# A nanobody against a Methanobrevibacter flavodoxin-like domain

A leucine on one of the target's helices is the landmark of this site, with aromatic and aliphatic side chains of the starting nanobody gathered around it. The target is a flavodoxin-like domain-containing protein from Methanobrevibacter, and the site spans that helix, the neighbouring strands and the tail of the chain shown. All structures and binding outcomes here come from computational prediction, not from measurement.

Target sequence: MNLIIYFSAEGHTKKAAFKLHELISSEIFEIKTEIPYPDDHKKLLEAAKKQWKNREVVELENDINIDKFDTIYLCYPNWFGTLPLAVASFLKSHDFTDKKITAICTHGGSGLGNSLKDIKKLAAGVNIKGSLAIYSEDIK

Starting nanobody (VHH): QLQLVESGGGLVQAGGSLRLSCTASGSSFVMGWFRQGPGKEREFVAYIVVQTGDTYYADSVKGRFTISRDNAKNTLYLQMNSLKSEDTAVYYCAALDSGRGFRLVWGKGTRVTVSS

Structure prediction before any mutation:
Amino acid sequence: MNLIIYFSAEGHTKKAAFKLHELISSEIFEIKTEIPYPDDHKKLLEAAKKQWKNREVVELENDINIDKFDTIYLCYPNWFGTLPLAVASFLKSHDFTDKKITAICTHGGSGLGNSLKDIKKLAAGVNIKGSLAIYSEDIK
Amino acid sequence: QLQLVESGGGLVQAGGSLRLSCTASGSSFVMGWFRQGPGKEREFVAYIVVQTGDTYYADSVKGRFTISRDNAKNTLYLQMNSLKSEDTAVYYCAALDSGRGFRLVWGKGTRVTVSS
């Protein structure tokens, strides 16, 4: 069974996840943070940068049991050269033994950054099967 | 812009076989087949994830249909064996355009008619 997991603060990654969901038979799950990010882009960057600099642990509002899914499409924006701390929190909280991840990273020009290395480090037991970097401005 | 061109449809007797082709003009992340039978809604048939080679099938076609891809020709195939009258449909190729914003693209379709 397939699962699409996404985190999206500005909507680009959400659009990519739902376009994938139109073709891939899957469940879909949004990672939600206990404290929402601001809608304003400037305030969003300030909040995210502060968290990143301080190495904050971002608490999640929701979760999903991944045991029944063997294939995961992980959709996230590139923040500061890697995946967002909210995604890091999700990956750390689960066992990915015998799970396959395909990473789908939305970006403003930095591509995947270090996000694949961070997925491998954070997602215990994972097999990274594939990756795709999508320029955010191209997502309509 | 990614374009998808299907071919290989036609008239075939029940129990027979047919192979559909879909040639893509650009890069895609996932390619698949859907079908729409008379008076029915369009339904999923099979897909393949291009980078990983992973395949998935609708329950109604498992064991009878095989999806595959020739990377050099950028061509998607659907081998349809043990055809039944309920397989009669227009078959559509679909893909997510990895080069153009993850846009879902559809072919024009190719008709398959299974006679008893």

Residues are numbered sequentially along each chain, not by an antibody scheme, and the landmark leucine is the target's Leu23. Each mutant is built on the best design so far, called the baseline, and compared with it.

## The rim of the site and the end of the helix

Problem: What does R103T, a swap in the binder's third variable loop (CDR3), do to the complex?

Solution: Predicted affinity is about the same. Binder Arg103 only grazes the target's Lys19 and Lys140, and threonine keeps a faint contact with Lys19. The long, charged side chain seems to contribute little in this setting, and the baseline stays as it is.

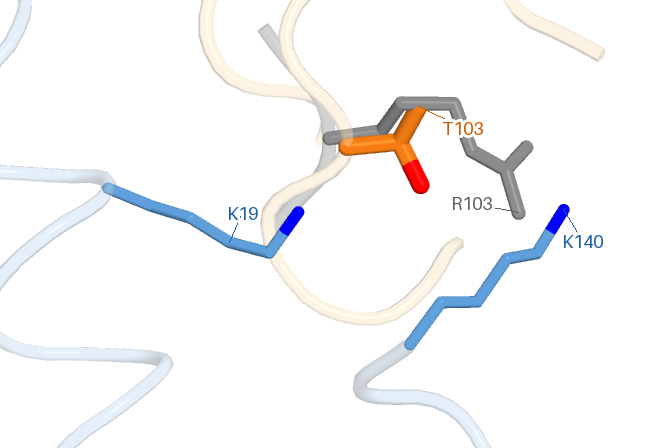
R103T beside target Lys19 and Lys140, with the old side chain in gray, the new one in orange and the target's residues in blue. These views use one predicted model apiece and draw its polar contacts as dashes; only those that persist from model to model count as bonds in the text.

Problem: How does the binder fare with V30F in CDR1 and T52G in CDR2 together?

Solution: This mutant is expected to be a weaker binder and is set aside. Binder Val30 rests against target Leu23, whereas phenylalanine also reaches the target's Leu20, Ile24, Tyr73 and Ile104, and binder Phe44 meets target Ser25. However, binder Phe29 loses target Leu20 and Tyr73, and binder Phe102 also loses Leu20, so the new ring may be displacing its neighbours. Glycine meanwhile gives up the contact between binder Thr52 and target Lys129. Either swap could be responsible.

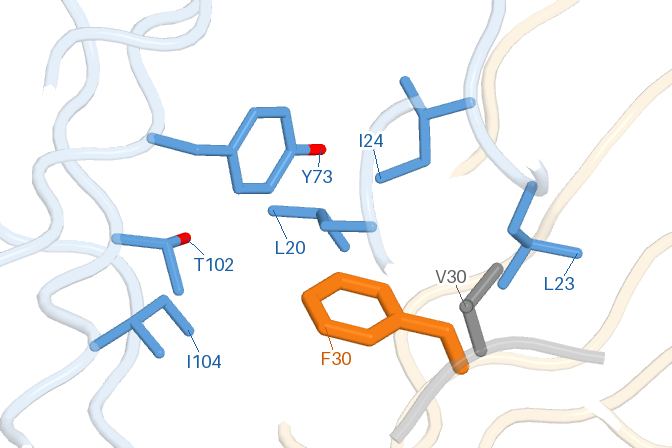
V30F with target Leu20, Leu23, Ile24, Tyr73, Thr102 and Ile104.

Problem: What follows from G101N, which gives a CDR3 glycine a polar side chain?

Solution: Predicted binding is essentially unchanged, so glycine stays. Binder Gly101 brushes the target's Lys19, Ile134, Asp138 and Ile139, while asparagine skims Asp138 and Lys140 without a steady hydrogen bond. Binder Leu96 loses target Leu23, and binder Phe102 loses target Leu20 and Ile104. The contacts do not explain why these losses carry no clear cost.

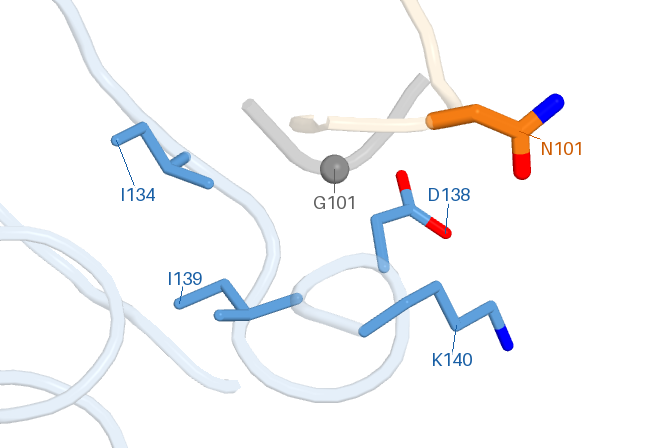
G101N with target Ile134, Asp138, Ile139 and Lys140.

Problem: What happens when V30A shortens the side chain at binder position 30?

Solution: Predicted affinity increases, and this mutant becomes the baseline. Valine leans on target Leu23, but alanine only lightly touches Leu23 and Ile24, and binder Val49 now settles against target Tyr73. A small residue here may let the surrounding surfaces fit together better. That reading also fits the phenylalanine mutant, although it carries a second swap.

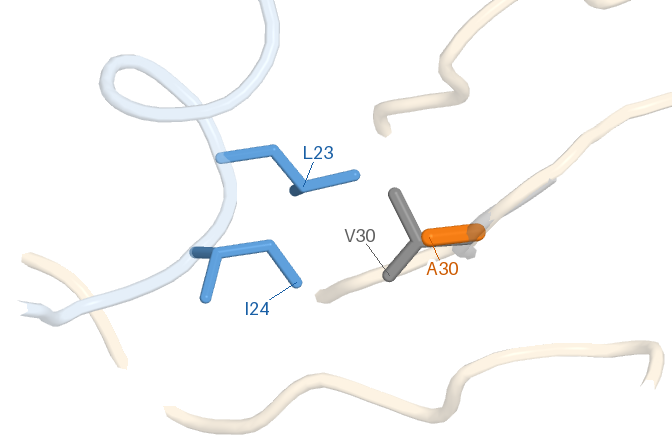
V30A with target Leu23 and Ile24.

Problem: What is the effect of pairing S28V in CDR1 with Y56H at the edge of CDR2?

Solution: The pair is expected to enhance affinity, and both swaps join V30A in the baseline. Binder position 28 has no lasting target contact as serine or valine, and His56 lies against target Ser25 just as Tyr56 does. Binder Leu104 gains contact with target Leu23. On the other hand, binder Val49 leaves target Tyr73, binder Phe102 leaves target Ile104, and the salt bridge from binder Asp54 to target Lys100 opens. These contacts do not readily explain the gain, and neither swap can be credited alone.

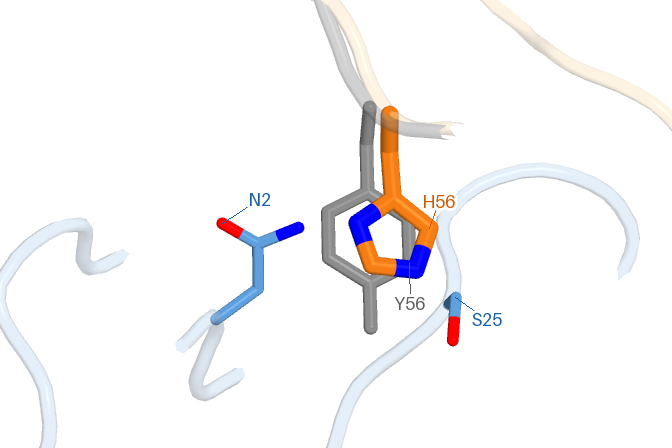
Y56H with target Asn2 and Ser25.

## The helix face and the adjoining strands

Problem: How does the complex respond to F102G in the binder's CDR3?

Solution: Predicted binding is far weaker, and the baseline keeps its phenylalanine. The ring of binder Phe102 spans target Ala16 and Lys19 on the helix and Leu132 and Ile134 on a strand, whereas glycine hardly reaches Lys19 and Ile134. Binder Phe29 also loses target Leu20 and Tyr73, and binder Tyr47 loses target Leu23. New contacts from the binder's Phe44, Val49 and Arg100 do not compensate. The ring probably anchors the loop by covering nonpolar surface between helix and strand.

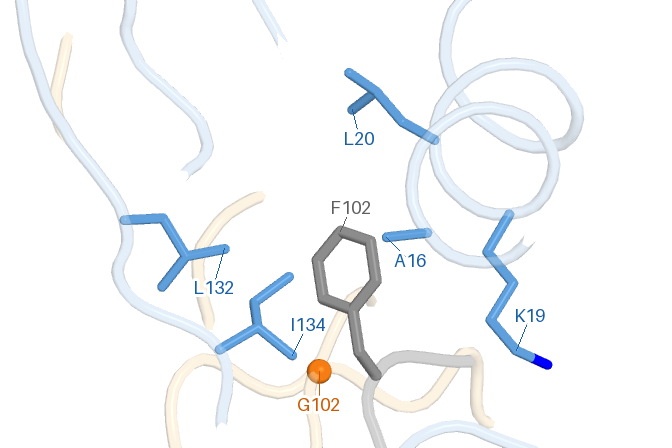
F102G with target Ala16, Lys19, Leu20, Leu132 and Ile134.

Problem: What does L96F, an aromatic swap at the base of CDR3, bring about?

Solution: It is predicted to destabilize the complex greatly and is not kept. Binder Leu96 sits against target Leu20 and Leu23, and phenylalanine holds both while adding Lys19. The salt bridge from binder Asp54 to target Lys100 returns, and binder Tyr47 loses target Ser25. The contacts alone do not account for so large a drop, though a broad, rigid ring may fit the helix less well than leucine does.

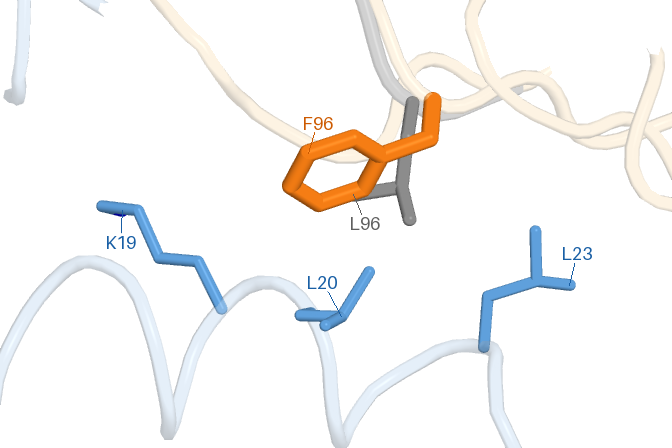
L96F with target Lys19, Leu20 and Leu23.

Problem: What if F29H exchanges one ring for another in CDR1?

Solution: Predicted affinity decreases sharply, so the baseline stands. Binder Phe29 nestles among the target's Leu20, Tyr73, Thr102, Ile104 and Leu132, a largely hydrophobic pocket. The histidine mutant cannot be placed reliably on the target, so its contacts are unknown. A smaller, polar ring would plausibly be costly to bury there without partners for its nitrogens.

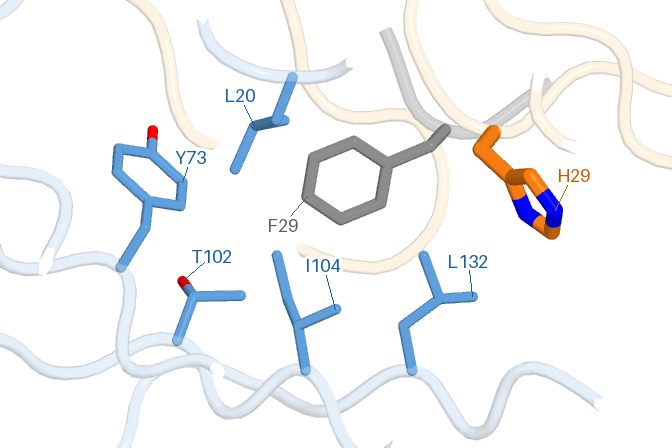
F29H with target Leu20, Tyr73, Thr102, Ile104 and Leu132.

Problem: How do T52I in CDR2 and L104N at the end of CDR3 act together?

Solution: The mutant is expected to be a much weaker binder, and neither swap is carried forward. Binder Ile52 touches target Lys129 as threonine does. Binder Leu104 lies across target Glu22 and Leu23, while asparagine instead forms hydrogen bonds with Glu22 and the backbone of target Lys19. The binder's Tyr47 and Leu96 both lose target Leu23. The new polar bonds may be a poor trade for nonpolar cover over that leucine, but the two swaps are not separated here.

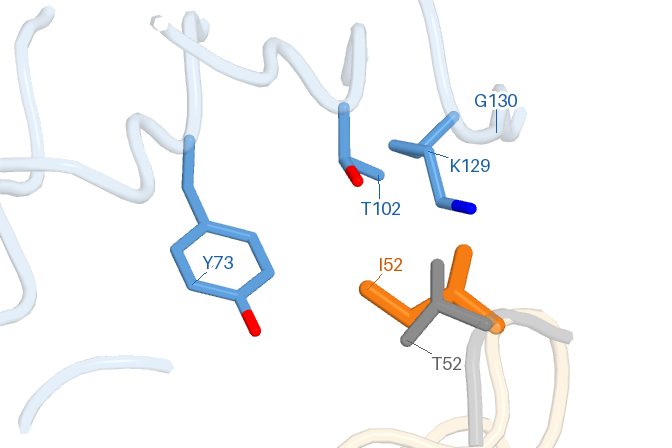
T52I with target Tyr73, Thr102, Lys129 and Gly130.

Problem: What comes of adding a hydroxyl to the CDR1 ring with F29Y?

Solution: The swap is expected to reduce affinity, and phenylalanine stays. Binder Tyr29 keeps the target's Leu20 and Leu132 but loses its Tyr73, Thr102 and Ile104, and binder Ser98 slips off target Leu132. The hydroxyl probably stops the ring from seating fully. Together with the histidine mutant, this suggests a pocket that prefers a wholly nonpolar ring.

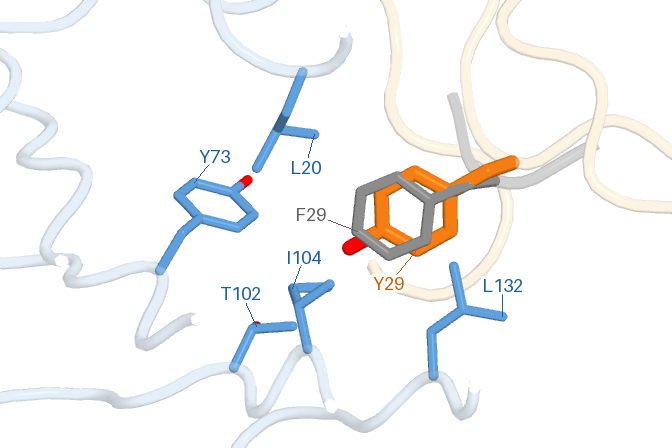
F29Y with target Leu20, Tyr73, Thr102, Ile104 and Leu132.

Problem: What is the result of M31R with G32V, where CDR1 runs into the binder's framework?

Solution: Predicted binding is much weaker, and the pair is dropped. Binder Met31 and Gly32 make only glancing contact with target Leu23, and the mutant yields no trustworthy bound arrangement. This methionine usually points into a nanobody's core, so arginine may disturb the fold, or valine may crowd the surface facing the helix. The contacts cannot distinguish these possibilities.

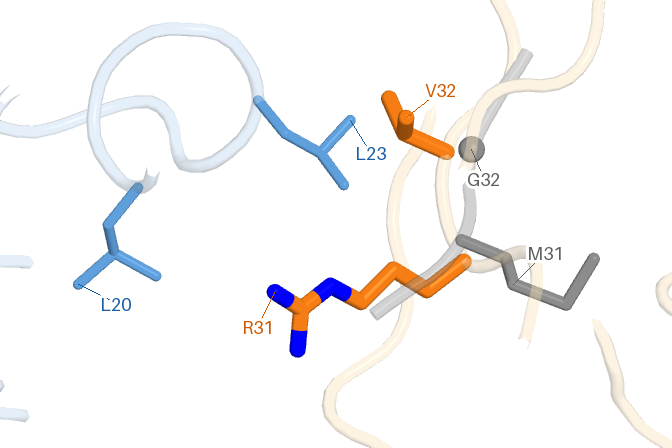
M31R and G32V, laid onto the earlier design's pose, with target Leu20 and Leu23.

## CDR3 between the target's tail and helix

Problem: What does G101P do within the binder's CDR3?

Solution: It is predicted to stabilize the complex, and proline enters the baseline. Binder Gly101 only brushes the target's Asp138, Ile139 and Lys140, whereas Pro101 rests firmly against Asp138 and Lys140. Binder Arg100 gains target Tyr135 and Asp138, and binder Asp54 regains its salt bridge to target Lys100, although binder Ser98 loses target Leu132. Since asparagine here makes no clear difference, the benefit likely comes from proline's ring, which may hold the loop in a shape that suits the tail.

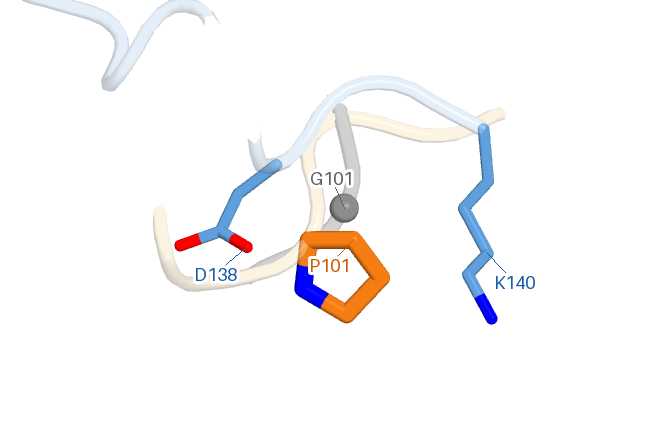
G101P with target Asp138 and Lys140.

Problem: How does a mutant with A30T in CDR1 and F102P in CDR3 compare?

Solution: Predicted affinity decreases steeply, leaving the baseline in place. Binder Ala30 lightly touches target Leu23 and Ile24. Binder Phe102 now contacts the target's Ala16, Lys19, Leu132, Ile134 and Ile139, and forms backbone-to-backbone hydrogen bonds with its Asp138 and Lys140. No dependable placement emerges for the mutant. Proline lacks both the aromatic ring and a backbone NH, while threonine restores valine-like bulk at position 30, so either or both could be at fault.

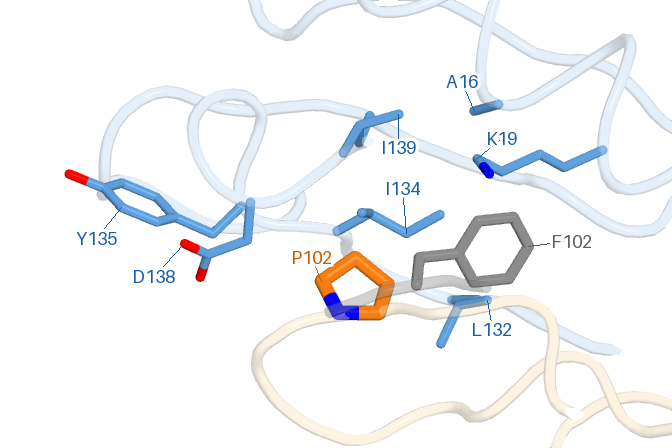
F102P with target Ala16, Lys19, Leu132, Ile134, Tyr135, Asp138 and Ile139.

Problem: What about F102I, which puts a branched aliphatic side chain at the same CDR3 position?

Solution: This mutant is expected to be a far weaker binder and is not adopted. Of phenylalanine's partners, binder Ile102 retains only target Ile134, and the backbone hydrogen bonds to the tail disappear. The binder's Pro101 and Arg103 lose target Lys140 and binder Phe29 loses target Tyr73, while binder Phe44 gains target Ser25. Hydrophobicity alone appears insufficient, and the position probably needs the reach and flat shape of the ring.

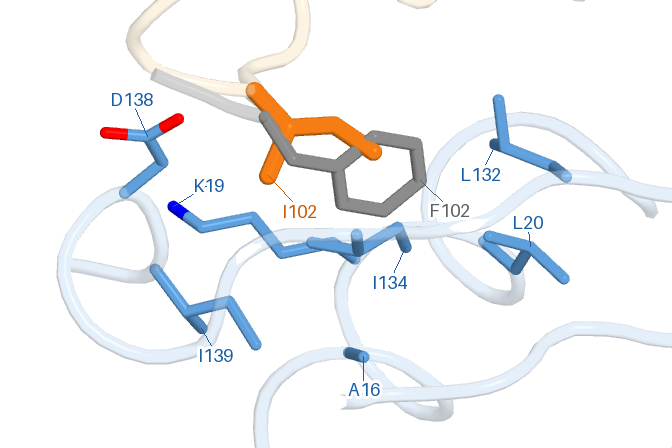
F102I with target Ala16, Lys19, Leu20, Leu132, Ile134, Asp138 and Ile139.

Problem: What changes when L104V trims the binder's side chain by one carbon?

Solution: Predicted binding is weaker, so leucine is retained. Binder Leu104 reaches target Glu22 and Leu23, but valine reaches only Glu22. The binder's Tyr47 and Leu96 also lose target Leu23, as they do in the mutant containing L104N. Binder Phe29 loses target Tyr73, and binder Phe44 gains target Ser25. Leucine's length seems to help close the nonpolar cluster around the helix.

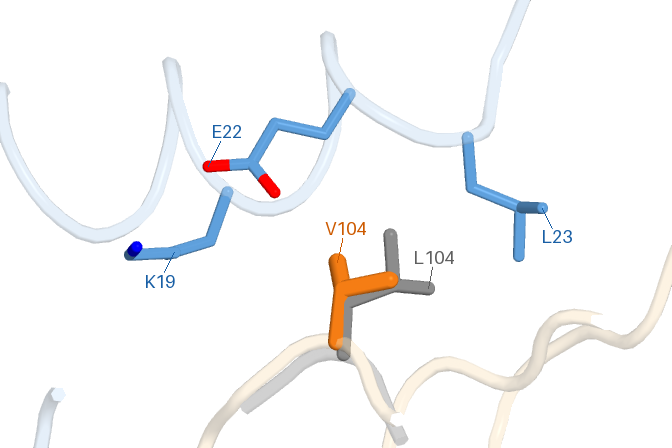
L104V with target Lys19, Glu22 and Leu23.

## The interface as a whole

The best design of the series carries S28V, V30A, Y56H and G101P. It is expected to be a far stronger binder than the starting nanobody, and its interface is predicted with confidence.

Final sequence: QLQLVESGGGLVQAGGSLRLSCTASGSVFAMGWFRQGPGKEREFVAYIVVQTGDTHYADSVKGRFTISRDNAKNTLYLQMNSLKSEDTAVYYCAALDSGRPFRLVWGKGTRVTVSS

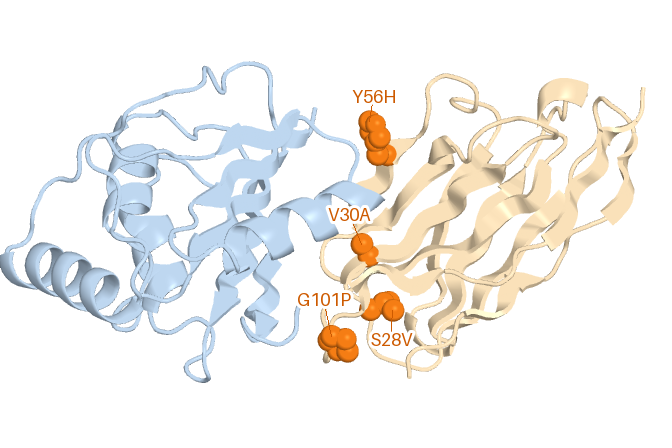
The whole final complex, with the target in pale blue, the binder in pale orange and the side chains that differ from the start as orange spheres.

The predictions favor a hydrophobic centre built on two binder phenylalanines. Phe29 fills the pocket lined by the target's Leu20, Tyr73, Thr102, Ile104 and Leu132, while binder Phe102 links helix, strand and tail. They also favor leucines at binder positions 96 and 104, which join the binder's Phe34 and Tyr47 around target Leu23, with a small alanine at position 30 nearby.

At the edges, they favor proline at binder position 101 against the tail, in a design with salt bridges from binder Arg100 to target Asp138 and from binder Asp54 to target Lys100. Binder Val28 and His56 are supported only as a pair, and position 103 tolerates threonine in the starting design.

The predictions argue against polar rings at binder position 29, loss of the ring at 102, phenylalanine at 96 and a shorter side chain at 104. On the less direct evidence of paired swaps, they also discourage added bulk or charge at positions 30 to 32 and a polar residue at 104.